User: Which surface of this Clostridiaceae HPt domain-containing protein does my 66-residue minibinder cover?

Target: METVSCRYDIEGLAKDMEVDLTTISTLYSEYFLEMKENIYKSETLCAKEDYASLERIIHNIKGTSISLNIKDIYYTSLSLDNQLKNNKCEQATCGINTINELFNEAEKDIKEFFHQNGIEL

Starting binder: SEEEEIRRLLAKSRRAMKEILEEIEDVEENGDDEDAEEELEELEDRYDAEEYLYSFLIKIIRNRSR

Expert: It covers a mostly helical face. The binder's first helix lies by target Met17, Val19, Asp20 and Thr23, while its second crosses target Leu27, Glu30, Glu34 and the stretch from His59 to Leu68. All structures and binding effects here are predictions, not experimental findings. Each mutant is compared with the parent, the best design so far.

User: Binder Ile6 grazes target Thr23, and Leu9 rests on target Met17 and Val19. Does Ile6Leu+Leu9Phe improve or worsen binding?

Expert: Worsens it, in the prediction. No reliable pose emerges. Phenylalanine may be too bulky here, but either mutation could be responsible.

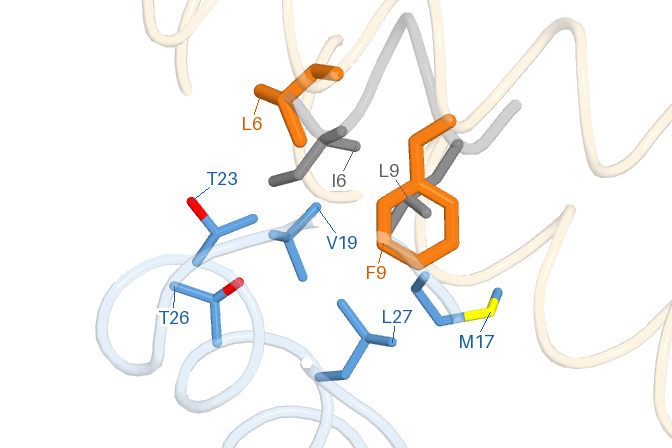
Ile6Leu+Leu9Phe near target Met17, Val19 and Thr23, with old side chains gray, new ones orange and target residues blue. Each close-up shows one of several predicted models, with close polar atoms joined by dashes; the text goes by what most predictions agree on, which may be fewer bonds.

User: Binder Glu5 lies against target Val19 and hydrogen-bonds to Thr23 and the Asp20 backbone. Does Glu5Asp+Leu9Lys bind more tightly than the parent?

Expert: No; predicted binding is weaker, and the placement is uncertain. Aspartate may fall short of those partners, while lysine brings charge to a greasy patch.

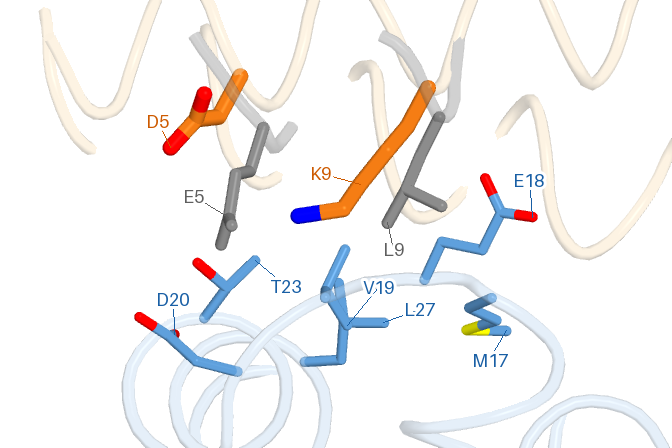
Glu5Asp+Leu9Lys laid onto the parent's pose, beside target Met17, Val19 and Asp20.

User: Binder Glu5 also sits near the negative charge of target Asp20. With Glu5Gln, is binding tightened or loosened?

Expert: Tightened, by the look of the model, so this becomes the parent. Glutamine keeps the old contacts and adds a hydrogen bond to the target's Asp20 side chain, probably turning repulsion into attraction.

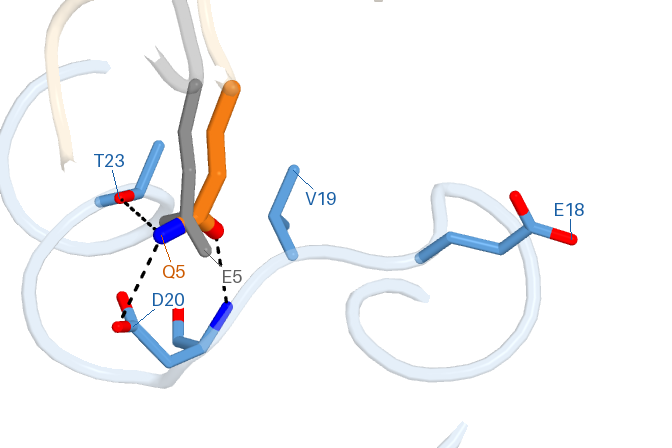
Glu5Gln beside target Val19, Asp20 and Thr23.

User: The backbone of binder Ala49 hydrogen-bonds to target Ser67. Does Ala49Met improve or worsen binding?

Expert: Neither; the prediction looks neutral, and alanine stays. Methionine leans on target Lys62 and Gly63 instead, perhaps an even trade.

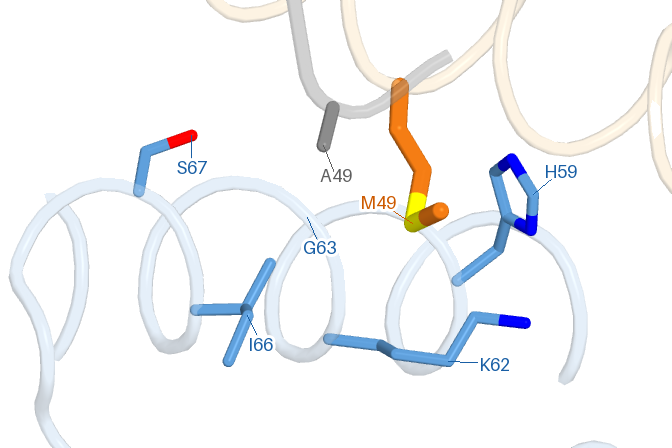
Ala49Met near target Lys62, Gly63 and Ser67.

User: Binder Leu53 touches target Met17 and Ser67, and Phe56 nestles against target Leu27, Glu30 and Tyr31. Does Leu53Arg+Phe56Glu bind more tightly?

Expert: No; it is predicted to bind far more weakly, with no dependable pose. Two charges probably disrupt the hydrophobic center of the interface, though their effects cannot be separated.

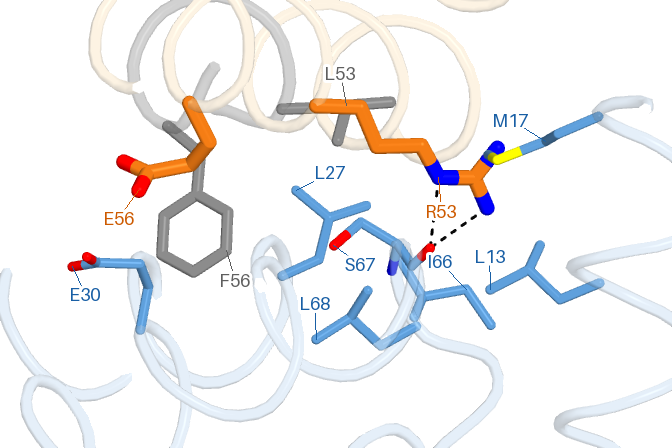
Leu53Arg+Phe56Glu among target Met17, Leu27, Glu30 and Ser67.

User: Back at binder Ala49, whose backbone bonds to target Ser67, does Ala49Lys tighten or loosen binding?

Expert: Seemingly neither, as modelled, so the parent stands. Lysine reaches target Ile66, while binder Arg64 loses its hydrogen bond to target Thr26. Longer side chains at position 49 appear to offer little.

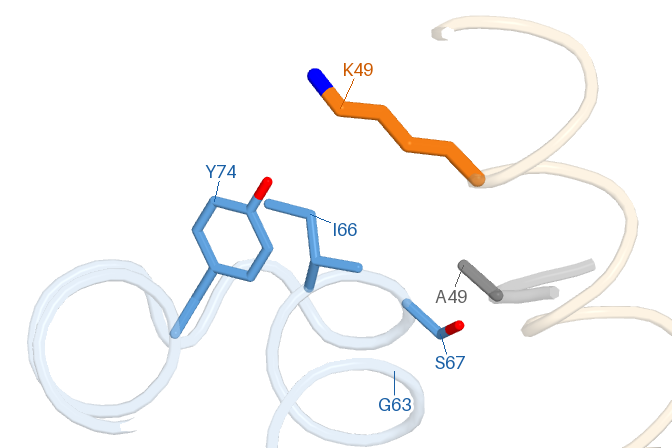
Ala49Lys near target Ile66 and Ser67.

User: Binder Lys12 hydrogen-bonds to the backbone of target Asp16. Does Lys12Val improve or worsen binding?

Expert: Neither; computed binding is similar, and lysine stays. Valine makes no lasting target contact, suggesting that this hydrogen bond contributes little.

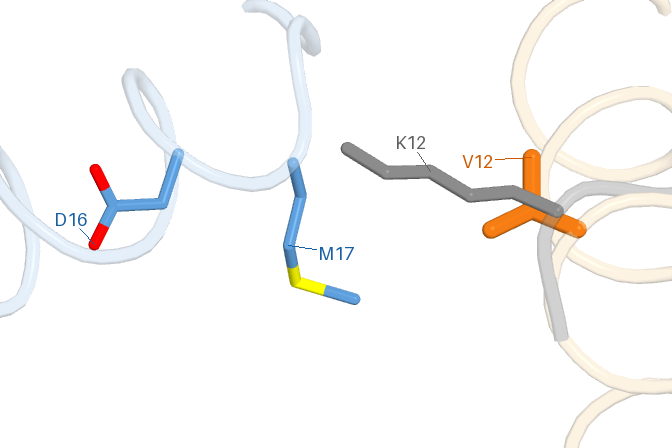
Lys12Val beside target Asp16 and Met17.

User: Binder Gln5 hydrogen-bonds to target Asp20 and Thr23. Does the Gln5Arg mutant bind more tightly?

Expert: No; predicted binding is weaker, and no pose is trustworthy. Although its charge complements target Asp20, arginine may be too long to reproduce glutamine's hydrogen bonds.

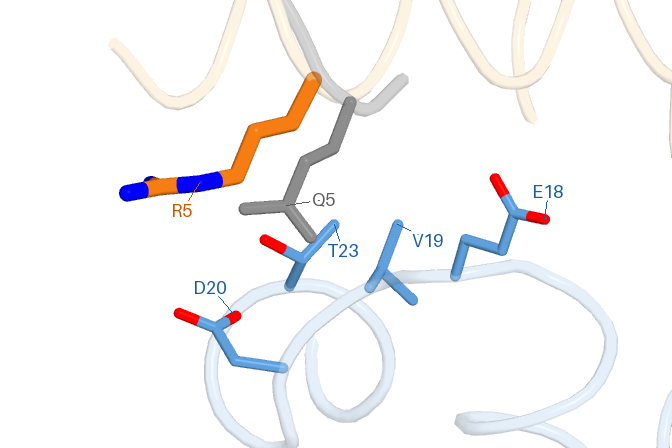
Gln5Arg near target Glu18, Asp20 and Thr23.

User: Binder Asp48 hydrogen-bonds to target His59, and Leu53 sits against target Met17 and Ser67. With Asp48Tyr+Leu53Thr, is binding tightened or loosened?

Expert: Loosened, according to the model. Tyrosine rests on His59, and threonine hydrogen-bonds to Ser67 but leaves Met17. Binder Ala49 also loses its bond to target Ser67, and binder Tyr52 its contact with target Gly63. Reduced hydrophobic packing is a plausible cause, though neither mutation is isolated.

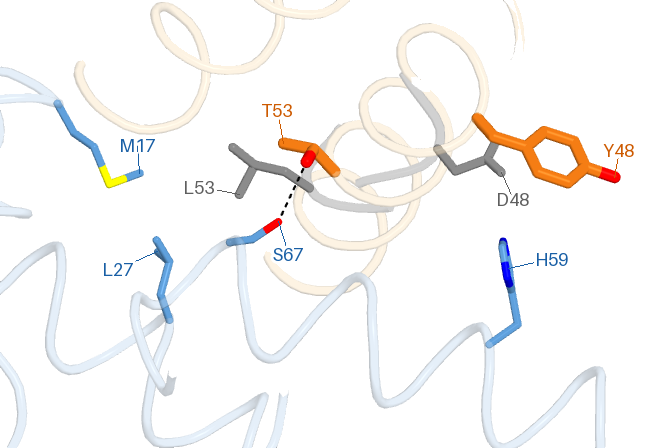
Asp48Tyr+Leu53Thr with target Met17, His59 and Ser67.

User: Given binder Gln5's hydrogen bonds to target Asp20 and Thr23, does Gln5Met improve or worsen binding?

Expert: Worsens it, the prediction says. Methionine fits against target Val19, Asp20 and Thr23 but forms none of those bonds, so filling the space is apparently not enough.

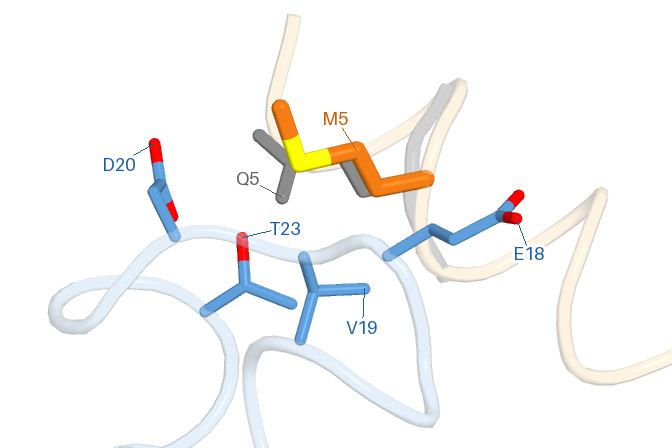
Gln5Met beside target Val19, Asp20 and Thr23.

User: Binder Leu9 covers target Met17 and Val19. Does Leu9Gln bind more tightly than the parent?

Expert: No; binding is expected to weaken. Glutamine still touches Met17 and hydrogen-bonds to its backbone, but loses Val19. This patch seems to favor leucine's nonpolar shape over an added polar bond.

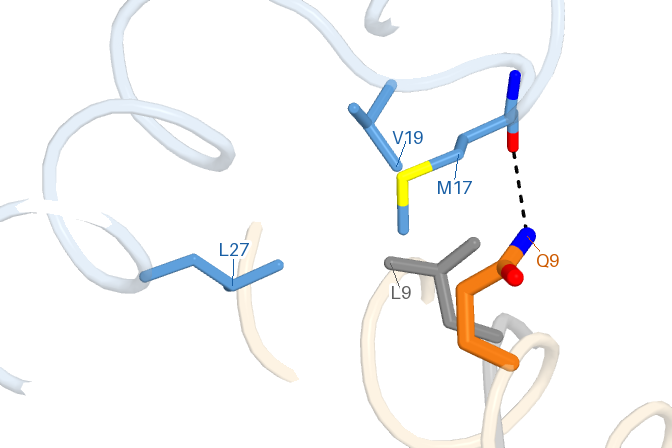
Leu9Gln near target Met17, Val19 and Leu27.

User: Binder Lys59 forms a salt bridge with target Glu34. With Lys59Val, is binding tightened or loosened?

Expert: Seemingly neither in the model, and lysine is retained. Valine meets target Glu30 instead. That packing may compensate, or the bridge may be worth little, as is common near solvent.

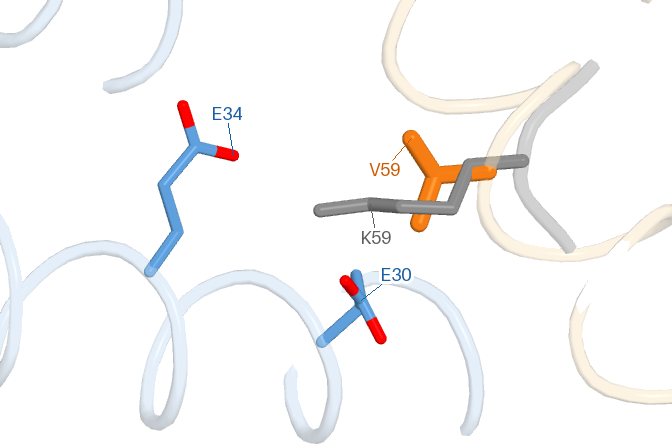
Lys59Val beside target Glu30 and Glu34.

User: Binder Lys12 bonds to the target's Asp16 backbone, and Asp45 pairs with target Lys62. Does Lys12Glu+Asp45Glu improve or worsen binding?

Expert: Neither; it is predicted to be neutral and is not kept. Binder Glu45 preserves the salt bridge, while Glu12 finds no stable partner, again suggesting that this position matters little.

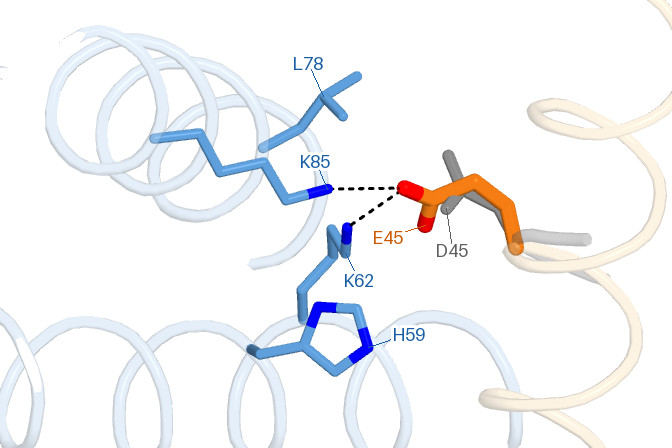
Asp45Glu near target His59 and Lys62.

User: Binder Glu2 touches target Thr23 and hydrogen-bonds to Thr26, while binder Leu53 contacts target Met17 and Ser67. Does Glu2Arg+Leu53Arg bind more tightly?

Expert: No; modelled binding is weaker. Binder Arg2 only brushes target Thr22, Thr23 and Thr26, while Arg53 keeps target Met17 and bonds to the Ser67 backbone. Binder Ala49 and Arg64 lose their hydrogen bonds, and Tyr52 its packing against target His59. Either arginine might be unsettling the wider fit.

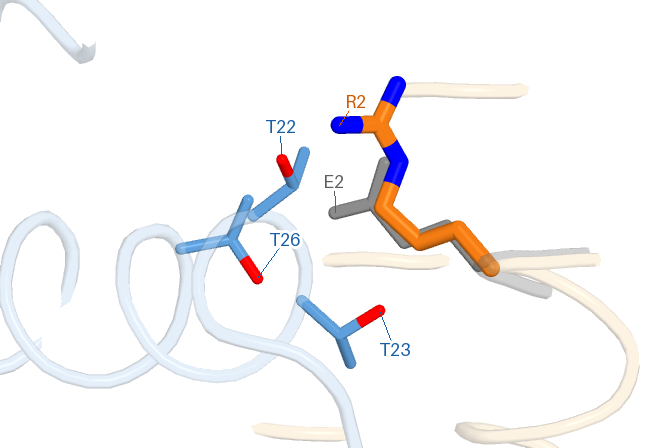
Glu2Arg beside target Thr22, Thr23 and Thr26.

User: Binder Tyr52 lies across target His59, Asn60, Gly63 and Thr64, and binder Asn63 hardly reaches target Glu30. With Tyr52Gly+Asn63Lys, is binding tightened or loosened?

Expert: Tightened, going by the prediction, and both mutations carry forward. Glycine only skims target Gly63, Thr64 and Ser67, but salt bridges form from binder Lys63 to target Glu30 and from binder Asp48 to target Lys62. Binder Ala49 and Arg64 lose their hydrogen bonds. The charge pairs may outweigh those losses, or removing the ring may let the helix settle; neither mutation can take sole credit.

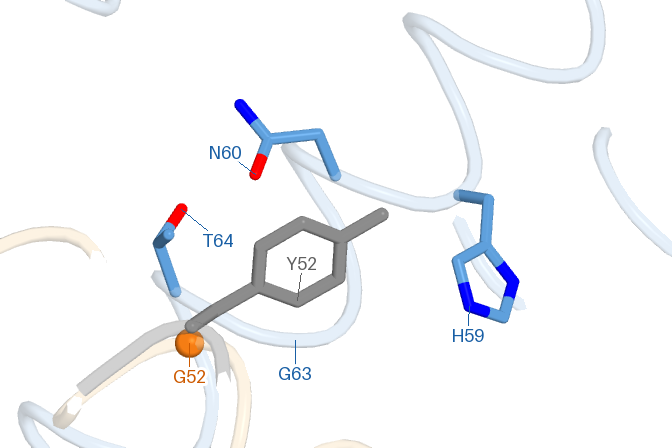
Tyr52Gly opposite target His59, Asn60, Gly63 and Thr64.

User: In this parent, binder Leu53 rests only on target Met17. Does Leu53Phe improve or worsen binding?

Expert: Improves it, as computed, making this the parent. Phenylalanine spans target Met17, Leu27 and Ser67, although binder Asp48 loses its salt bridge. The ring probably fills this largely hydrophobic space more completely.

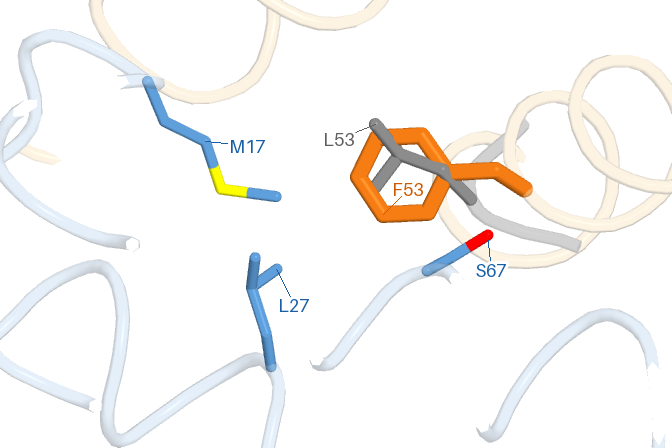
Leu53Phe among target Met17, Leu27 and Ser67.

User: Binder Leu57 makes only glancing contact with target Leu27. Does Leu57Ala bind more tightly than the parent?

Expert: Yes, it is predicted to bind more tightly, and it is kept. Alanine likewise just grazes Leu27, so local contacts do not explain the gain. Elsewhere, binder Asp48 gains a hydrogen bond to target His59 and a salt bridge with Lys62, and binder Ser55 bonds to target Asn60. A smaller side chain may let the helix seat better.

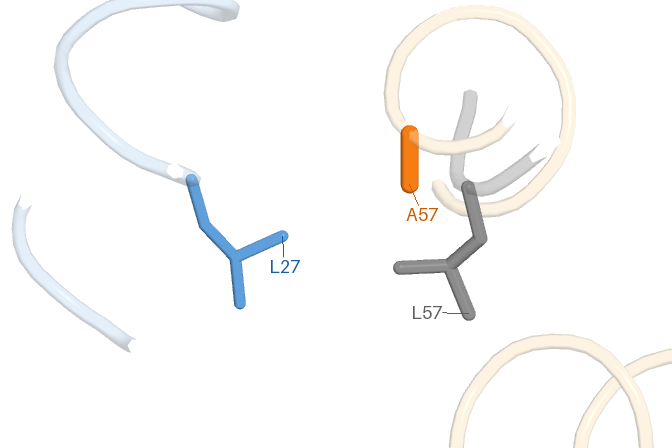
Leu57Ala beside target Leu27.

User: Which design comes out best overall?

Expert: The one carrying Glu5Gln+Tyr52Gly+Leu53Phe+Leu57Ala+Asn63Lys. Its predicted binding is far better than the starting design's, and its interface is modelled with confidence.

Final binder: SEEEQIRRLLAKSRRAMKEILEEIEDVEENGDDEDAEEELEELEDRYDAEEGFYSFAIKIIRKRSR

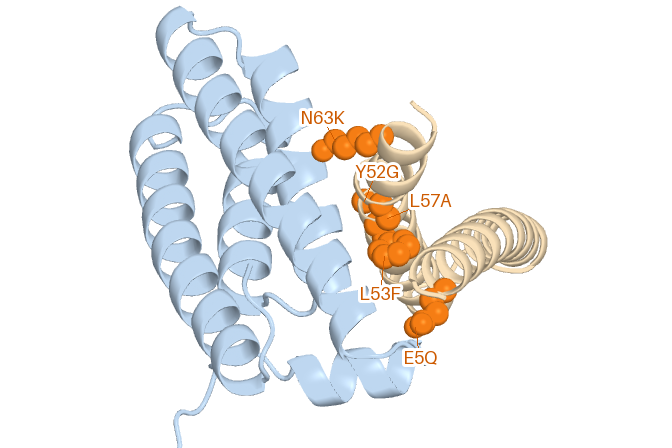
The final complex, with the target pale blue, the binder pale orange and side chains that differ from the start as orange spheres.

User: What does this target want from a binder?

Expert: The predictions favor a hydrophobic center: binder Leu9 on target Met17 and Val19, an aromatic Phe53 reaching target Met17 and Leu27, and binder Phe56 and Ile60 around target Leu27. At binder position 5, they favor glutamine, a neutral side chain that hydrogen-bonds to target Asp20 and Thr23.

Around that center, the best model pairs binder Asp48 with target His59 and Lys62, and binder Lys63 with target Glu30. Small residues appear to suit binder positions 57 and 52, although Gly52 and Lys63 are only assessed together. The substitutions at binder positions 12, 45, 49 and 59 make little predicted difference.

The predictions argue against glutamate, arginine or methionine at binder position 5 and polar residues at 9. On the less direct evidence of paired mutations, they also discourage polar or charged replacements at 53 and 56.